Mutating a nanobody against an anti-sigma factor antagonist

The target is an anti-sigma factor antagonist from the Terrabacteria group, or possibly one domain of it: MEVIQSIVQNVNVVRLAGDLDGNTAPGVQAQIMTLTSPNVKMILDMSGVSFMSSAGLRMLLVMYRTIMSQSGKVVLVGLSEDIRDTMLMTGFLDFFTYLETLDDGLKTFSL

The starting nanobody, numbered sequentially along its chain: QVQLQESGGGLVQAGGSLRLSCKASGIYDGSEVMTWYRQAPGKERELVALILDPDDAATVDSVKGRFTISRDNVQNTVYLEMNNLKPEDTAVYYCNAFDLGGGEIYWGQGTQVTVSS

In silico complex, binder last:
């Protein structure tokens, strides 16, 4: 699991590459938490993630609650069809703004 | 195969409280995402709350601070504690389980909640 952080137009872009499971999710969560701050603008790019377990869903929920509690905004991009369907069926997509590409995510913040 | 049975619905005055229960039977290993949905007459079914485990739960903004979802893994039961009920909370409430391992989805039959003014 690789976590690549960059800043694009004052937006924190966090790209994940690899499986998001019980072995990897705690480390990803810890890294994302270091990037949260009041009013944070974050794009989580999941285009490199082909598998996500319940531990991955837990990480996404903790990230969402933390960012929202600090008046931030998080957008998901690049979900695989399988992960998107899982998040839809579990109701997780009701909590997130989901877009197809990084460019779409960046447009959300450039108003 | 998982079977879900809701209970605890009924008629309550505005400002009142109800506790819904969803008992799971059959194969239930705790890896499921458990949710409450509701459907008011003439409306689409909407999410109310979800829970993975006691520390990892969320509610939608419209019920935040009024509804609490919880889970008892010994009793294999998920609860929805509903406080300060409003007439707009009137709906059939459904329990749902999504098995992440097999991709299986299970629905209960629903329980009616009616909030009178």

All structures and changes in binding described here are predictions, not measurements.

What does L50Y/N96K do to the starting nanobody? Result: computed binding goes down sharply. In CDR2, L50 rests against the target's L61, F92 and F95, while N96 in CDR3 only grazes target M89. The mutant has no reliable pose, so crowding by the tyrosine and an awkwardly placed lysine charge are both just possibilities.

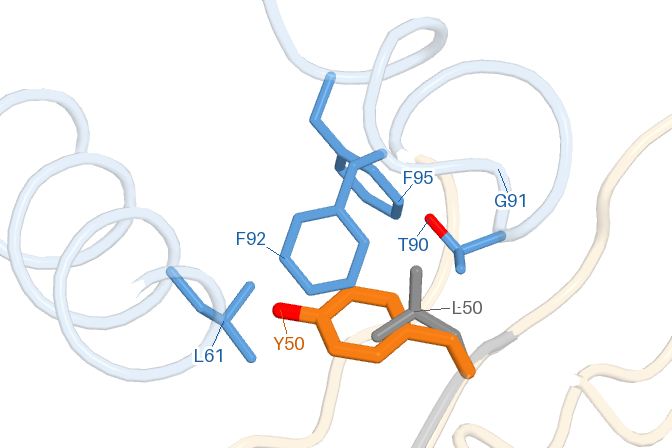
L50Y laid onto the earlier pose near target L61, F92 and F95, with the old side chain gray, the new one orange and target residues blue. The close-ups each come from a single predicted structure, whose polar contacts are dashed; some don't hold up in repeat predictions, and the text doesn't count them.

How does A57S, in CDR2, fare? Result: predicted binding is about the same. The alanine's backbone hydrogen bonds to target R65, whereas the serine only brushes R65 and L61. That bond seems to matter little here, and the starting sequence remains the running best.

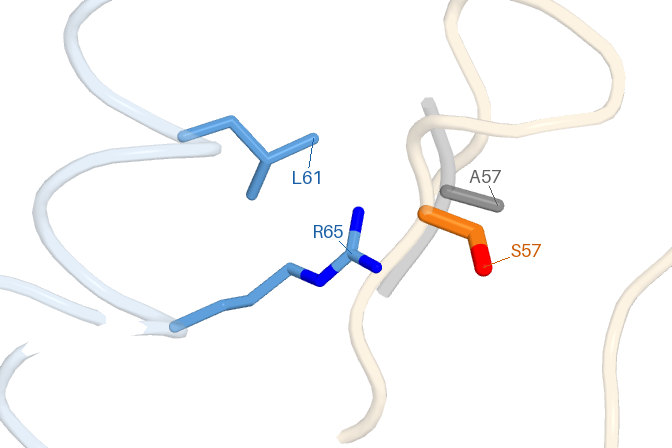
A57S beside target L61 and R65.

What about changing its neighbor too, with D56P/A57S? Result: the modelled interface improves. D56 formed salt bridges with target R58 and R65. Proline gives these up but lies against both arginines, L61 and V62. S57 keeps the backbone bond to R65, and the backbone at the nanobody's D53 and D55 now bonds to target R58, although D53 loses its salt bridge.

Since A57S alone was neutral, proline probably drives the gain, perhaps by reshaping the loop. Both mutations enter the running best.

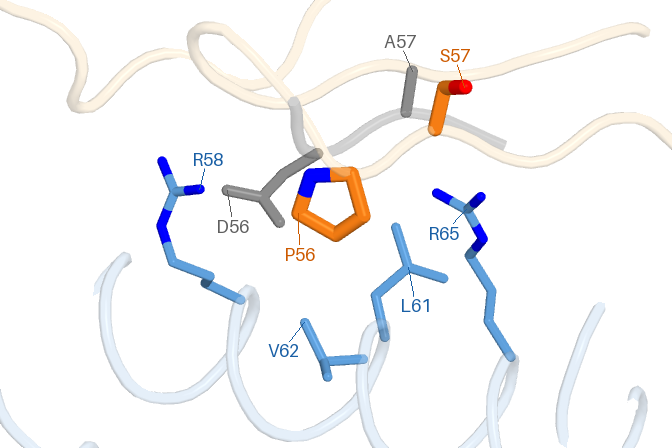
D56P/A57S with target R58, L61, V62 and R65.

What happens with T59D/F98W? Result: this design comes out far behind in the prediction. T59 in CDR2 lightly touches target F95, and F98 in CDR3 sits on target M89 and T90. A charge beside a nonpolar patch or an oversized ring could be to blame, but no dependable pose emerges to tell them apart.

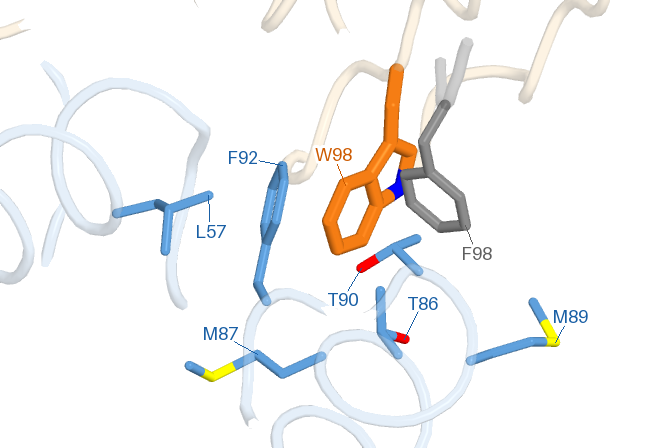
F98W near target T86, M89, T90 and F92.

And L50Q/F98S? Result: predicted binding is much weaker, and the nanobody cannot be placed with confidence. L50 covered the target's F92 and F95, and F98 its M89 and T90. Turning both polar plausibly removes too much hydrophobic contact.

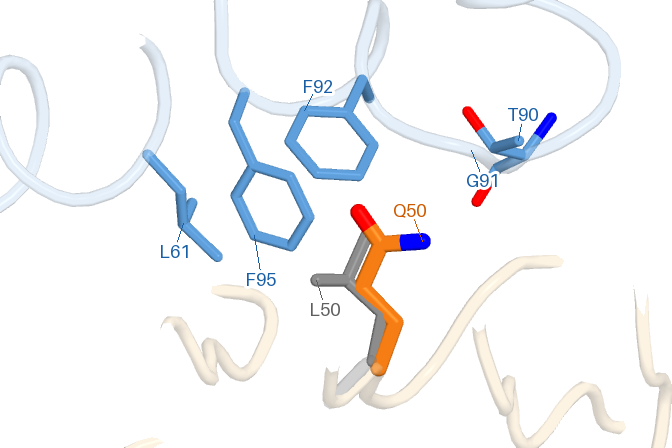
L50Q laid onto the earlier pose near target L61, F92 and F95.

How does the CDR3 pair F98Y/L100V compare? Result: computed binding goes up. Tyrosine keeps the ring against target M89 and T90, and the shorter valine still meets target S54 and L57. The nanobody's L52 also regains contact with target L57. With so little altered, the contacts don't show which mutation helps. Both are carried forward.

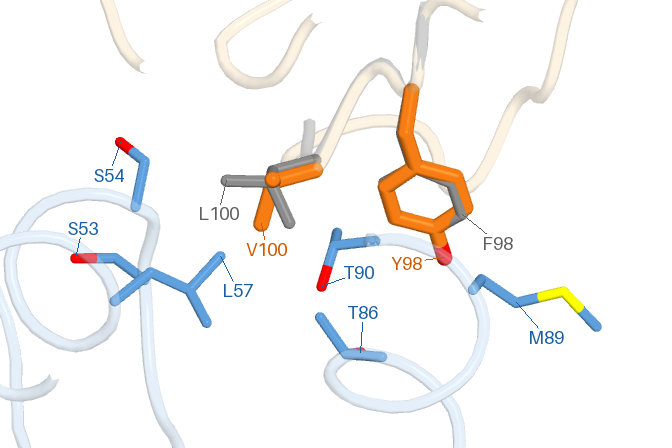
F98Y/L100V with target S54, L57, M89 and T90.

What comes of D29L/D55G/S57T? Result: the combination is predicted to be harmful. Position 29, in CDR1, makes no lasting contact with either side chain. In CDR2, glycine keeps the backbone bond to target R58 but loses the aspartate's salt bridge to it, while threonine preserves the backbone bond to R65. The lost charge pair is one suspect, though nothing here isolates it.

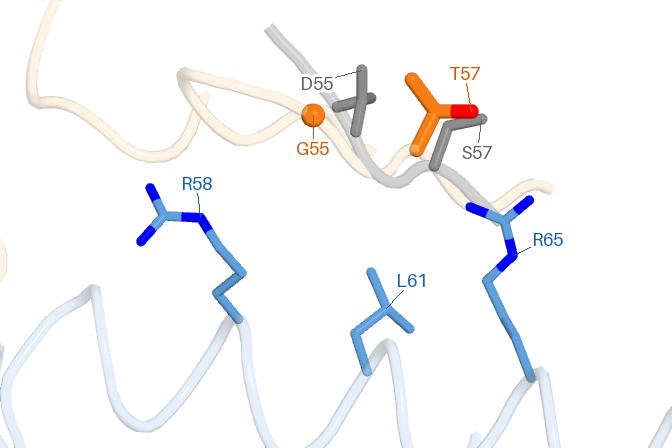
D55G and S57T near target R58, L61 and R65.

Where does E32P/L50N/P56L land? Result: it comes out behind the running best in the prediction. Position 32 in CDR1 stays clear of the target, and L56 covers much the same surface as proline. N50 hydrogen bonds to the backbone of target T90 and still touches F92, but lets go of G91 and F95. Framework residue L47 also loses target D94 and F95. One new hydrogen bond may be poor compensation for uncovering that patch.

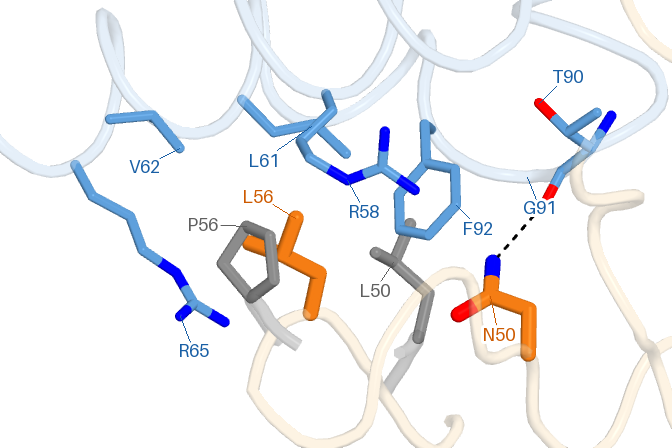
L50N and P56L with target R58, L61, R65, T90 and F92.

What is the effect of P56E/S57I? Result: the modelled interface deteriorates. Glutamate forms a salt bridge with target R65 and retains contact with L61 and V62. Isoleucine, however, loses the backbone bond to R65, and the nanobody's D53 and D55 lose theirs to R58. The loop appears to sit less well despite the added charge pair.

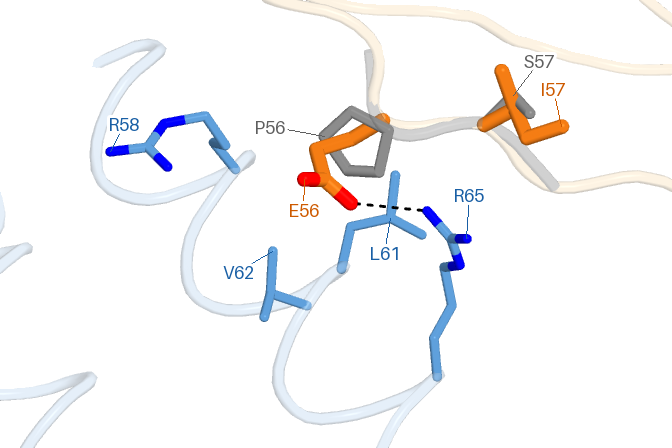
P56E/S57I beside target R58, L61, V62 and R65.

What does the single mutation G103R do? Result: predicted binding is stronger. This CDR3 glycine had no steady contact, whereas arginine just reaches the target's D82 and D85. The touch is light, but a positive charge near these aspartates is a reasonable explanation. The nanobody's L47 also picks up target G91. R103 joins the running best.

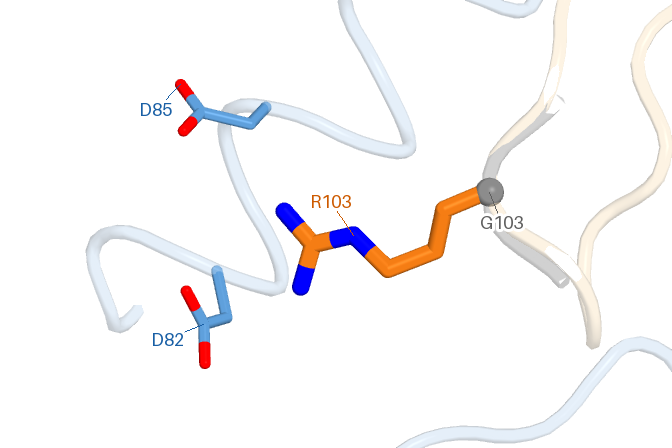
G103R near target D82 and D85.

How does D55G/D99N turn out? Result: the pair is predicted to be harmless, with no real gain, and is not kept. G55 gives up both the salt bridge and the backbone bond to target R58, while position 99 in CDR3 has no stable contact before or after. The D55 salt bridge looks dispensable, which casts doubt on it as the cause of the setback with D29L/D55G/S57T.

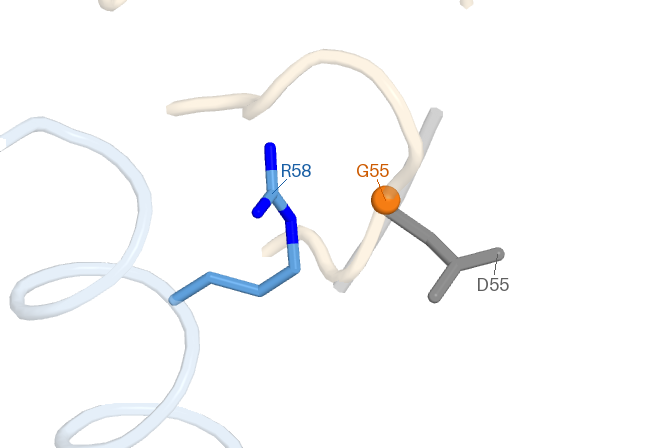
D55G next to target R58.

What about S31L/V100H? Result: computed binding goes down a long way. S31 in CDR1 skimmed target S54, and leucine loses that touch. At position 100, contact moves from target S54 to S53. Histidine may suit this spot less than an aliphatic side chain does, but such small shifts don't explain so large a drop.

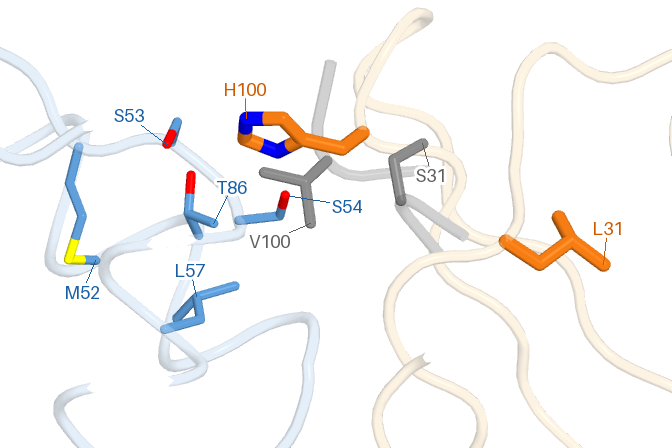
S31L and V100H near target S53, S54 and L57.

How does G30S/P56G/A58L fare? Result: it is predicted to be helpful. Position 30 in CDR1 stays off the target, and glycine surrenders most of proline's contact with target L61, V62 and R65. At the nanobody's position 58, alanine reached only target F95, while leucine spans L61, Y64, R65 and F95. Nearby, D53 recovers its salt bridge with target R58, and the backbone bond to R65 passes from S57 to D55.

Leucine filling this largely hydrophobic site is the likeliest cause, perhaps with glycine letting the loop adjust, but neither is tested alone. All three mutations go into the running best.

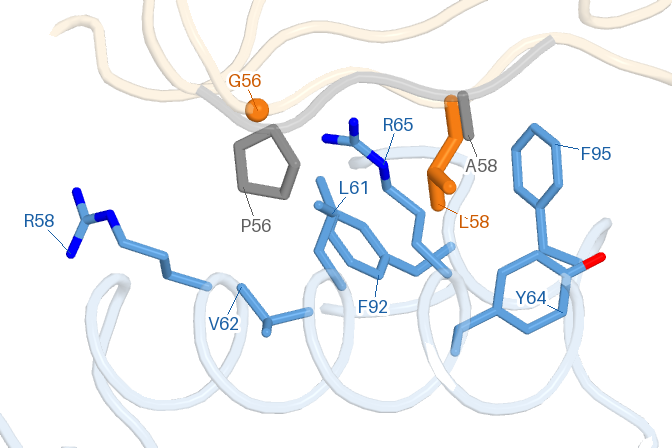
P56G and A58L with target L61, Y64, R65 and F95.

What follows from L52S/S57R in CDR2? Result: predicted binding is far weaker, with no trustworthy pose. The nanobody's L52 lay against target L57, R58 and F92, a surface that serine is probably too small and polar to cover. Position 57 borders target R65, so an arginine there might add repulsion.

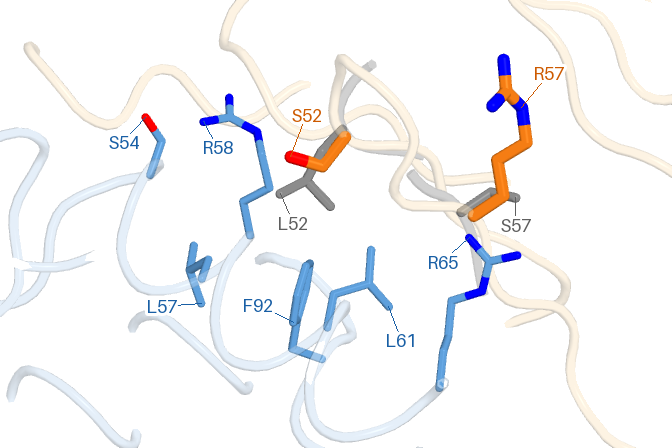
L52S/S57R near target L57, R58, R65 and F92.

What does P54D, also in CDR2, change? Result: computed binding holds level, and the running best stays. Proline had no regular contact, and aspartate makes a salt bridge with target R58. Meanwhile the nanobody's D55 loses its backbone bond to R65, and L52 trades target L57 for L61. These shifts may cancel, or another acid may add little where D53 already paired with the arginine.

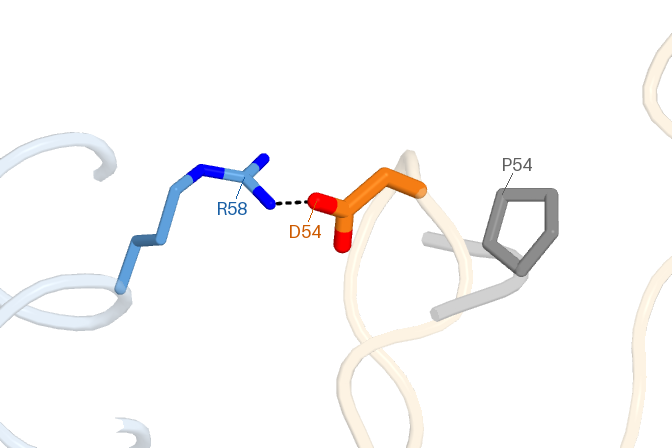
P54D beside target R58.

And E32N/L58M/Y98R? Result: the modelled interface deteriorates badly, leaving no convincing pose. E32 had no steady partner, but L58 sat among target L61, Y64, R65 and F95, and Y98 on M89 and T90. Swapping that ring for a charge is the most drastic chemical change, although the other mutations may contribute.

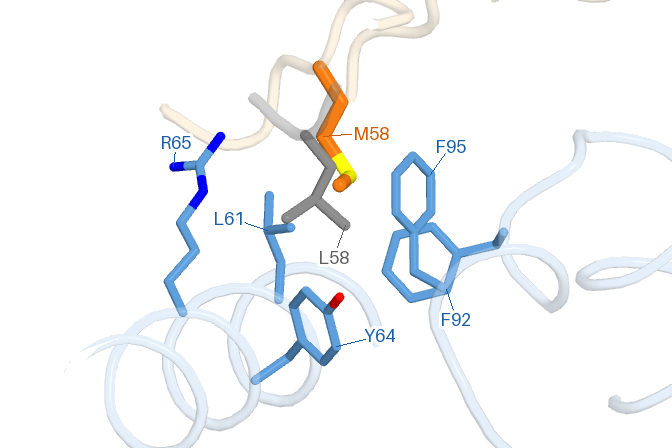
L58M near target L61, Y64, R65 and F95.

The overall best is the design produced by G30S/P56G/A58L. Relative to the start it carries G30S/D56G/A57S/A58L/F98Y/L100V/G103R, and its predicted binding is much stronger. Its interface is modelled with confidence, and R103 now forms a salt bridge with target D82.

Its sequence is: QVQLQESGGGLVQAGGSLRLSCKASGIYDSSEVMTWYRQAPGKERELVALILDPDGSLTVDSVKGRFTISRDNVQNTVYLEMNNLKPEDTAVYYCNAYDVGGREIYWGQGTQVTVSS

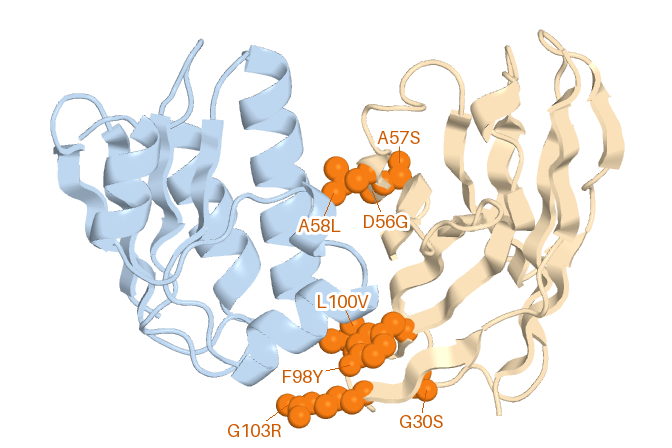
The final complex, with the target pale blue, the nanobody pale orange and side chains that differ from the start as orange spheres.

Against this target, the predictions favor covering the nonpolar surface around its L57, L61, F92 and F95 with aliphatic side chains. Leucines at nanobody positions 47, 50, 52 and 58 do this, with V60 on target F95 and V33 on target T90. Position 98 appears to want phenylalanine or tyrosine against target M89 and T90.

At the edges, the predictions favor arginine at nanobody position 103 facing target D82, and the best design retains D53 opposite target R58. Further salt bridges to the target's arginines bring no clear predicted benefit. The CDR2 loop does well with proline or glycine at 56 and a small residue at 57.

The changes to avoid are polar or bulkier replacements for the nanobody's L50, shrinking L52 to serine, and tryptophan, serine or arginine at 98. Each was tried only alongside other mutations, so the individual blame is uncertain, but every design containing one came out behind in the prediction.